# Designing a minibinder against the toxin RelE

The target is the bacterial addiction module toxin RelE.

Target sequence: MKVIVRAKAKDDIDDLFAWIAKDNSTVAIKMVVNVHAHINRLETDGLAHMGHAGTVAGTLELVVYPYIIVYKVYERREIVIISVVHGARNR

Starting binder: MKLKIKLKLEGKSEEEIKEELKKAGKKLAEELFEKGEYSLSESLSEAVKKLKELLKKQNGVDSEDNWKVFLVSFAERYFELLKEKEKR

Predicted complex (target, then binder):
């Protein structure tokens, strides 16, 4: 599987880092590393669909508490990371 | 310039392995920072790809703990470099 991270998702990850880092950069670093580790697991054969069906048709959601990775799997063995949102926010 | 880091982890203790991963993470952060102006998250995406390559040849060391040791060390160093650049 090939993972493509859209610009919005990159911005979302940078934003969550900046938000957490205001209080604790070590926690912020660990969270961003954890998000990237979960994105990487999606590349593993058989794990691309481990997320649950998203609120937007055709998307999947992988929870990395308290955040949600929103992504879509394409037939060309591509995974597109669309956004990373906080689970308490309206989507 | 190409990334030149290597890992020699065979026969080492868990503590030695973690120390090597910390050193490699810092070195990769410095090398990648010189190559481009990436955000922290973009640089981590590249670091994950490189770590996969490095660990393919290292049986038994691709644990979640070892991944985190490398990537946290990478991210800490990369963030330091970004902060230094902002002050310039």
């Amino acid at each position: 599987m090939k993972v493509i991270v859209r610009a919005k998702a990159k911005d979302d990850i940078d934003d969550l880092f900046a938000w957490i880092a205001k209080d604790n950069s070590t926690v912020a670093i660990k969270m961003v590393v954890n998000v990237h580790a979960h994105i990487n697991r999606l590349e593993t054969d058989g794990l691309a669909h481990m997320g649950h069906a998203g609120t937007v048709a055709g998307t999947l959601e992988l929870v990395v508490y308290p955040y949600i990775i929103v992504y879509k799997v394409y037939e060309r063995r591509e995974i597109v990371i669309i956004s990373v949102v906080h689970g308490a926010r309206n989507r | 310039m190409k990334l030149k880091i290597k890992l020699k982890l065979e026969g080492k203790s868990e503590e030695e392995i973690k120390e090597e991963l910390k050193k490699a993470g810092k070195k990769l952060a410095e090398e990648l920072f010189e190559k481009g102006e990436y955000s922290l998250s973009e640089s981590l995406s590249e670091a994950v790809k490189k770590l996969k390559e490095l660990l393919k040849k290292q049986n038994g060391v691709d644990s979640e703990d070892n991944w985190k040791v490398f990537l946290v060390s990478f991210a800490e160093r990369y963030f330091e470099l970004l902060k230094e650049k902002e002050k310039r």

All structures and binding effects described here are computed predictions, and none has been measured.

## 1. Leu44Asn/Lys52Arg/Phe79Leu

In the binder's second helix, Leu44 rests against the target's Val32, Val33 and His36, while Lys52 hydrogen bonds to Asn40 and forms a salt bridge with Glu43. Phe79, in the third helix, touches the target's Phe17 and Ser25.

Computed binding drops sharply, and the model finds no reliable way to dock this mutant. Putting a polar asparagine against two valines is a plausible cause, though the three changes cannot be separated.

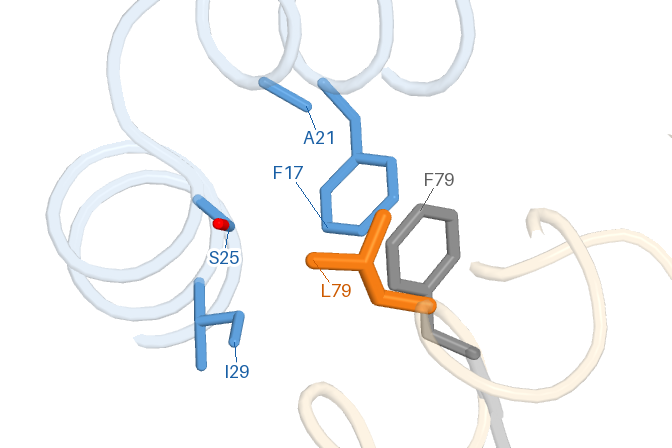
Phe79Leu near the target's Phe17, Ala21, Ser25 and Ile29, with the old side chain gray, the new one orange and target residues blue. Here and below, any dashes link polar atoms that lie close in one sampled model; a bond that most other predictions lack is treated as absent in the text.

## 2. Phe79Gln

Here only the binder's Phe79 changes, replacing the ring that meets the target's Phe17 and Ser25.

Predicted binding is reduced. Gln79 still reaches Phe17 but loses Ser25, which suggests that a flexible amide covers this surface less well than a broad aromatic ring.

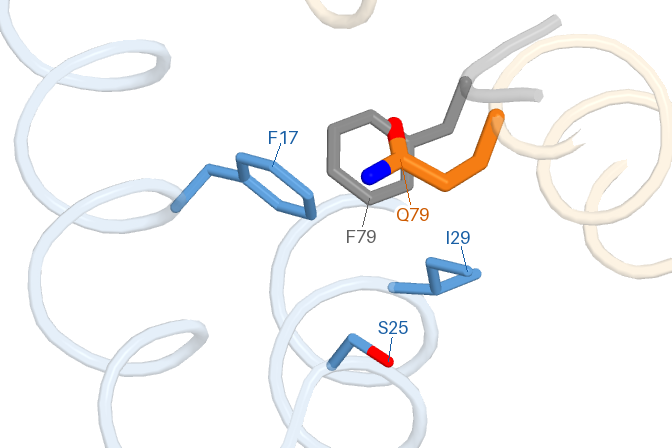
Phe79Gln with the target's Phe17, Ser25 and Ile29.

## 3. Leu40Asp

The binder's Leu40, at the start of the second helix, lies against the target's Phe17.

The change is predicted to be very harmful, leaving no dependable bound structure. Aspartate probably pays to shed water beside the phenyl ring, with little hydrophobic contact in return.

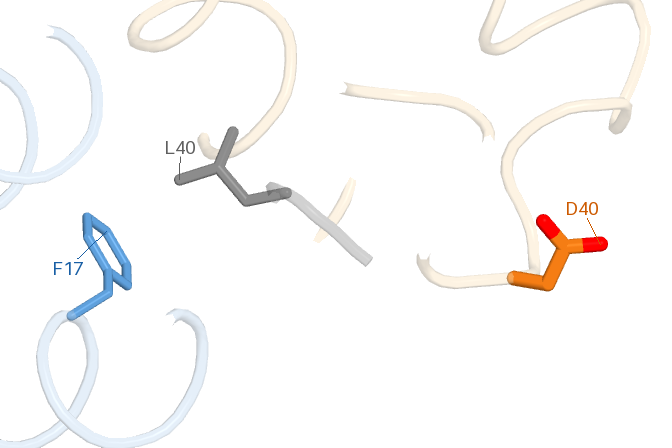
Leu40Asp, overlaid on the earlier design's pose, beside the target's Phe17.

## 4. Val72Ile/Ala75Met

Both positions are in the binder's third helix, where Val72 touches the target's Val33 and Ala75 touches Ile29.

Predicted binding is essentially unchanged, and the pair is not kept. Ile72 and Met75 hold the same partners, but binder Ser39 loses its hydrogen bond to Asp14, and Ser41 loses Ile13 and its backbone bond to His36. The extra bulk seems to fit, perhaps at the price of a small shift elsewhere.

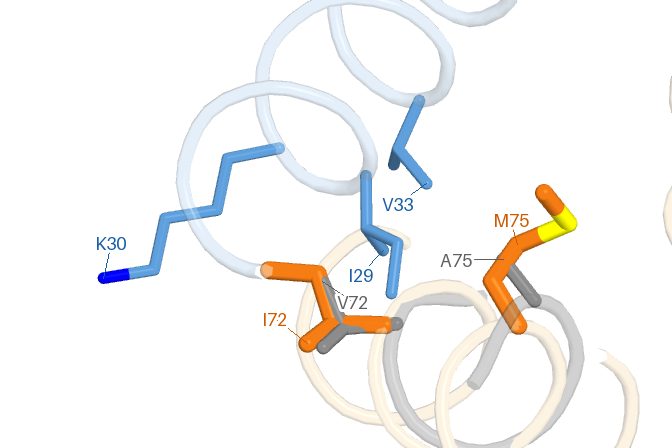
Val72Ile/Ala75Met with the target's Ile29, Lys30 and Val33.

## 5. Glu42Gln/Glu76Asp

The binder's Glu42, in the second helix, leans on the target's Lys10. Glu76, in the third, leans on Ile29.

This mutant is far less likely to bind, by the model, which cannot place it with confidence. Gln42 removes a negative charge near a lysine, and Asp76 has less carbon chain to offer the isoleucine. Either could matter, but the contacts do not explain so large a loss.

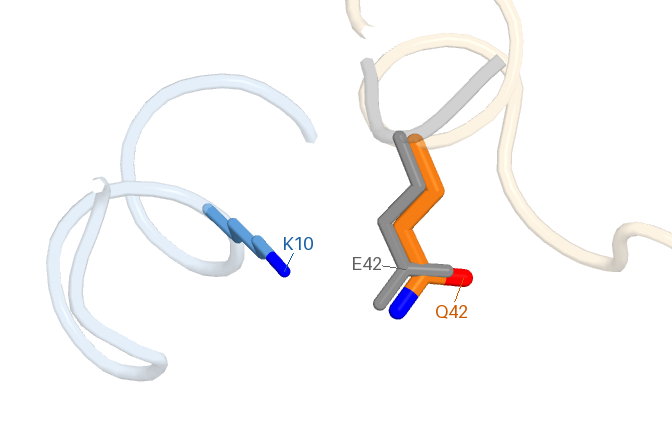
Glu42Gln beside the target's Lys10.

## 6. Ala75Val

The binder's Ala75 presents just a methyl group to the target's Ile29.

Computed binding goes down steeply, and no convincing complex emerges. Size alone is an unlikely reason, since methionine was tolerated here in mutant 4. Valine branches right next to the backbone, so it may crowd a spot that methionine can bend away from, and it also suits a helix less well.

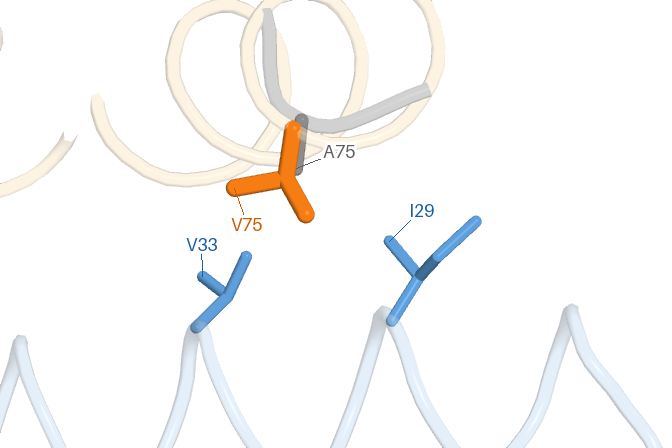
Ala75Val with the target's Ile29 and Val33.

## 7. Ser39Lys/Leu44His

Ser39, in the loop before the binder's second helix, hydrogen bonds to the target's Asp14. Leu44 covers the target's Val32, Val33 and His36.

The pair underperforms badly in silico, with no trustworthy binding geometry. Lysine complements aspartate in charge but may be too long to replace the serine's close hydrogen bond, and histidine brings polarity to the valines. Either change could be responsible.

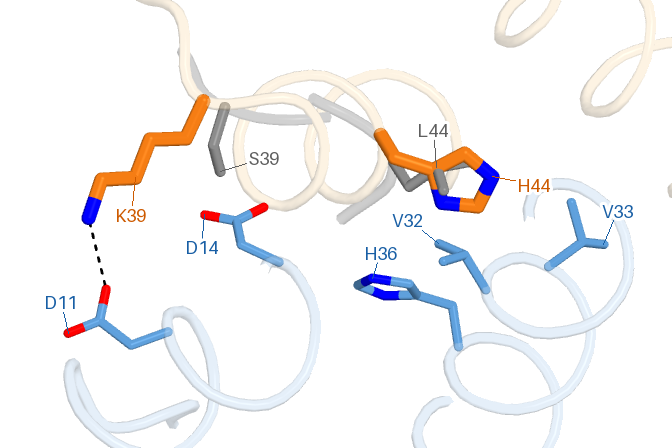
Ser39Lys/Leu44His with the target's Asp11, Asp14, Val32, Val33 and His36.

## 8. Leu40Arg/Ser41Asp/Trp67Phe

The binder's Leu40 meets the target's Phe17, and Trp67, in the third helix, meets Asn40. Binder Ser41 touches Ile13 and hydrogen bonds to Asp14 and His36.

Predicted binding is greatly reduced, and the docking becomes uncertain. Asp41 would put a negative charge next to Asp14, Arg40 would put a charge against Phe17, and Phe67 offers a smaller ring. All are possible contributors.

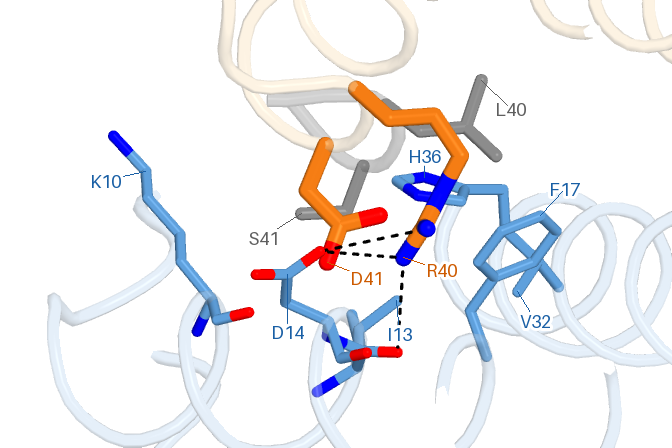
Leu40Arg/Ser41Asp with the target's Lys10, Ile13, Asp14, Phe17, Val32 and His36.

## 9. Lys52Glu/Leu71Phe/Val72Tyr

The binder's Lys52 bonds to the target's Asn40 and Glu43, while Leu71 and Val72 in the third helix both contact Val33.

Together the changes are predicted to be severely harmful, and the model settles on no clear complex. Glu52 would turn a salt bridge into repulsion, and two new rings may overcrowd Val33.

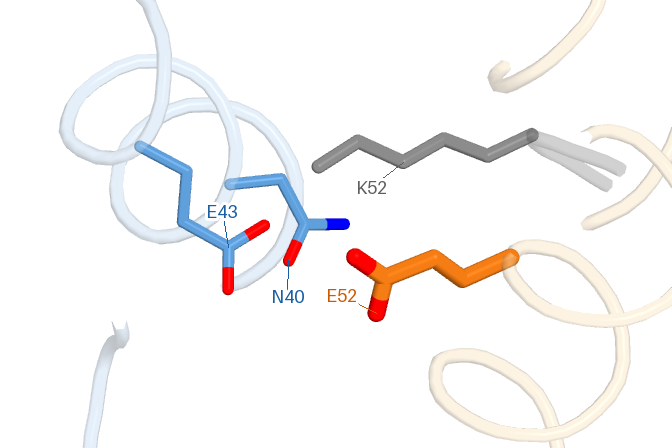
Lys52Glu with the target's Asn40 and Glu43.

## 10. Glu42Ile

This change replaces only Glu42, the binder residue lying along the target's Lys10.

Computed binding goes down. Ile42 makes no lasting contact with the target, and binder Ser41 and Ser45 both lose their hydrogen bonds to His36. Glutamate's reach and negative charge probably suit the lysine better than a branched hydrocarbon does.

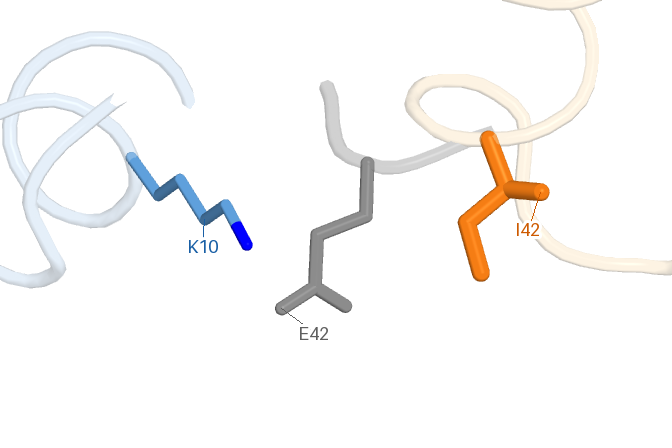
Glu42Ile beside the target's Lys10.

## 11. Leu40Lys/Val72Ser/Ala75Met

The binder's Leu40, Val72 and Ala75 make hydrophobic contacts with the target's Phe17, Val33 and Ile29, respectively.

By the model, this mutant is much less likely to bind and has no well-defined position on the target. Met75 was tolerated in mutant 4, so suspicion falls on Lys40 and Ser72, which both make a nonpolar contact polar.

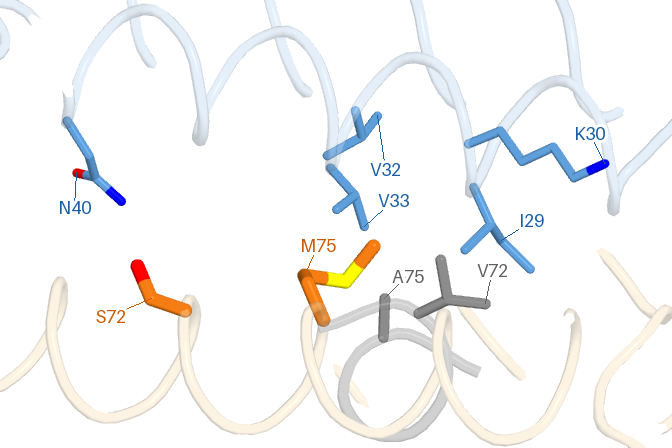
Val72Ser/Ala75Met with the target's Ile29, Lys30, Val32, Val33 and Asn40.

## 12. Leu40Phe/Leu44Val/Ala75Glu

On the binder, Leu40 faces the target's Phe17, Leu44 faces Val32, Val33 and His36, and Ala75 faces Ile29.

Predicted binding falls a long way, with no credible docked structure. Phe40 may be too bulky, Val44 too short, or Glu75 too polar beside isoleucine. This mutant cannot tell us which.

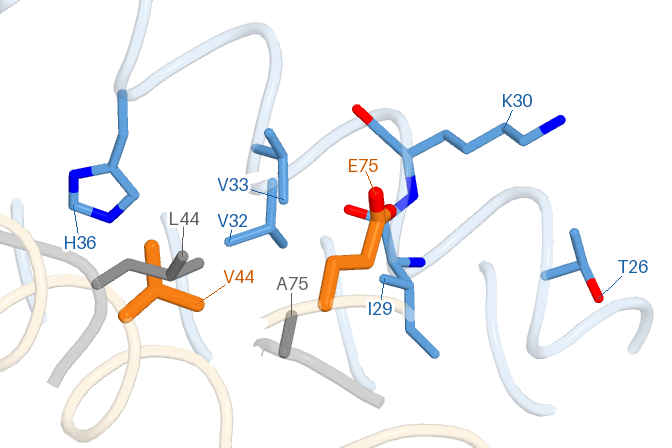
Leu44Val/Ala75Glu with the target's Thr26, Ile29, Lys30, Val32, Val33 and His36.

## 13. Leu44Met

The binder's Leu44, which spans the target's Val32, Val33 and His36, now changes alone.

The swap is predicted to be harmless but brings no clear gain, so the starting binder remains the best design so far. Met44 keeps Val33 and His36 and lets go of Val32, while binder Ser45 loses its hydrogen bond to His36. Methionine apparently preserves enough of leucine's size and hydrophobicity.

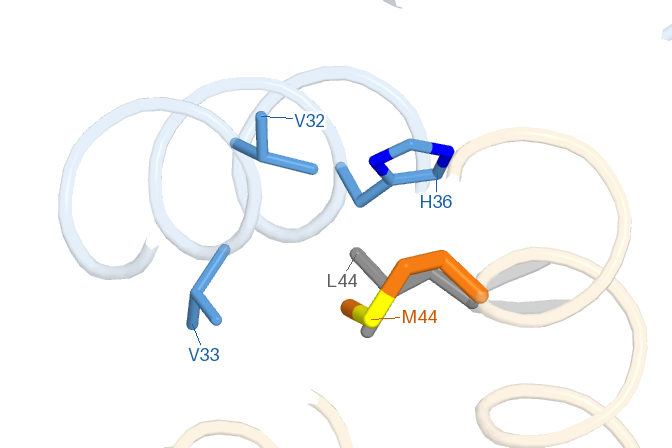
Leu44Met with the target's Val32, Val33 and His36.

## 14. Leu44Met/Val48Met

The same change at binder Leu44 is paired with one at Val48, a helical turn further along, which touches the target's Asn40.

Predicted binding is improved, and this becomes the best design so far. Met44 contacts Val32, Val33 and His36, and Met48 retains Asn40. In the binder's third helix, Glu64 now reaches the target's Ala37, and Lys68 touches Val33 and hydrogen bonds to Asn34.

Since Leu44Met alone was neutral, Val48Met appears to make the difference, at least alongside Met44. Its longer side chain may help both helices settle against the target.

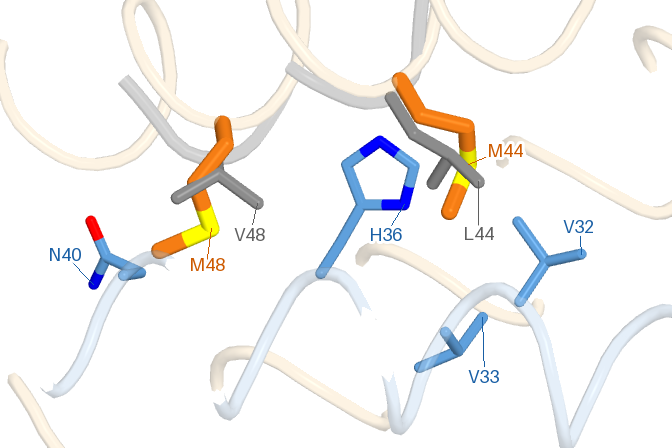
Leu44Met/Val48Met with the target's Val32, Val33, His36 and Asn40.

## 15. Lys52Arg/Val72Thr/Phe79Tyr

In the best design so far, binder Lys52 only grazes the target's Asn40. Val72 contacts Val33, and Phe79 contacts Phe17 and Ser25.

This mutant outperforms that design in silico, and all three changes are carried forward. Arg52 hydrogen bonds to the target's Asn40 and Thr44 and lies against Glu43, forming a salt bridge. Tyr79 keeps the old ring's partners, while Thr72 only brushes Val33. Binder Ser41 gains contact with Lys10 and Met48 with His36, though Glu64 leaves Ala37.

Arginine's ability to bond in several directions is an attractive explanation, but no change is isolated here. The result does suggest that Arg52 was not the main problem in mutant 1.

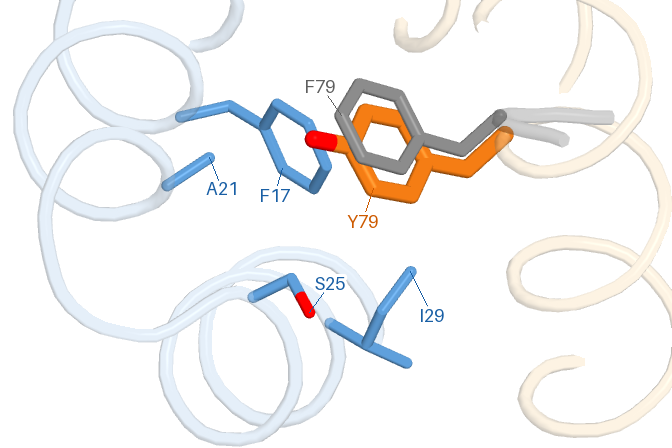
Phe79Tyr with the target's Phe17, Ala21, Ser25 and Ile29.

## 16. Ser45Leu

Ser45, in the binder's second helix, now makes only faint contact with the target's Val5, Lys10 and His36.

The change is predicted to be helpful and joins the best design so far. Leu45 sits firmly against those same residues, probably filling space that serine left open between the target's strand and helices. Binder Tyr79 also gains Ala21, and Ser41 gains a hydrogen bond to His36. Ser41 gives up bonds to the Lys10 backbone and Asp14, and Met44 loses Val33, but the new packing seems to outweigh these losses.

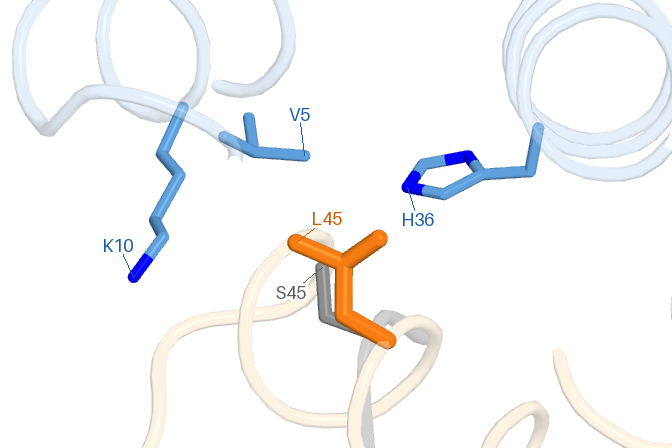
Ser45Leu with the target's Val5, Lys10 and His36.

## 17. Trp67Gln

The binder's Trp67 lays its large ring against the target's Asn40.

Computed binding goes down, so tryptophan stays. Gln67 hydrogen bonds to Asn40, binder Glu64 gains a salt bridge with Arg41, and Met44 regains Val33. However, Arg52 loses its bond to the Asn40 backbone and its close packing with Glu43. The new polar contacts apparently do not repay the loss of the ring's broad surface.

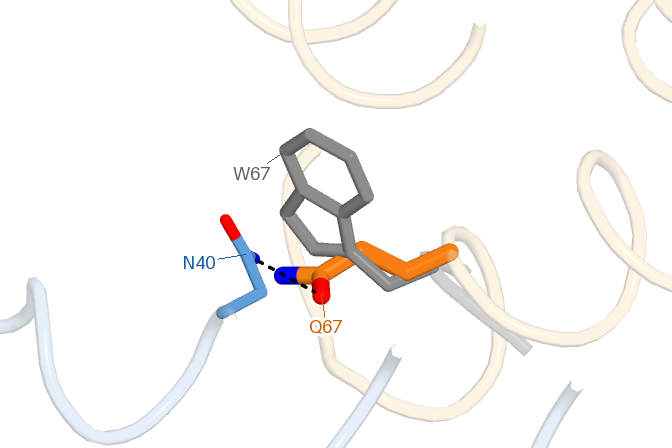
Trp67Gln beside the target's Asn40.

## What this target wants from a binder

The best design overall is mutant 16, carrying Leu44Met/Ser45Leu/Val48Met/Lys52Arg/Val72Thr/Phe79Tyr. Its modelled interface is confident, and its predicted binding is far better than the starting binder's.

Final binder: MKLKIKLKLEGKSEEEIKEELKKAGKKLAEELFEKGEYSLSESMLEAMKKLRELLKKQNGVDSEDNWKVFLTSFAERYYELLKEKEKR

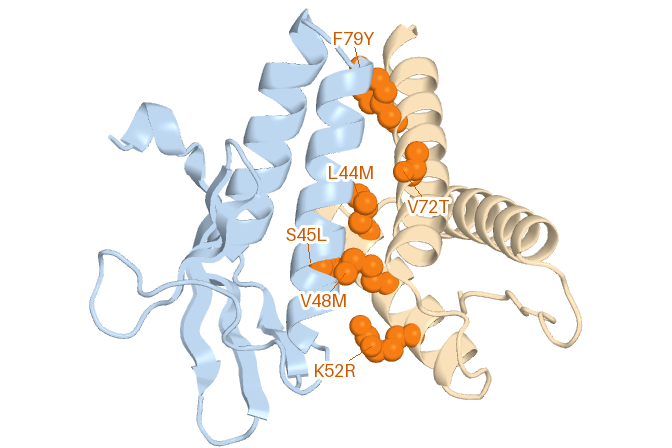
The final complex, with the target pale blue, the binder pale orange and side chains that differ from the start as orange spheres.

The predictions favor a hydrophobic face on the binder's second helix: leucine at 40 against the target's Phe17 and Val32, methionine or leucine at 44 against Val32 and His36, leucine at 45 against Val5, Lys10 and His36, and methionine at 48 against His36 and Asn40. On the third helix they favor rings, with tryptophan at 67 against Asn40 and tyrosine or phenylalanine at 79 against Phe17. Binder Lys68 and Leu71 cover Val33 and Ala37, and Glu76 meets Ile29, though none of these was changed alone.

Around this core, the favored design keeps serines at 39 and 41 to hydrogen bond with the target's Asp14, glutamate at 42 beside Lys10, and arginine at 52 for Asn40 and Glu43.

The clearest things to avoid, by the model, are aspartate at binder position 40, valine at 75, isoleucine at 42 and glutamine in place of either ring. Polar residues at 44 and negative charges facing the target's Asp14 or Glu43 also look risky, but that evidence comes only from combined changes.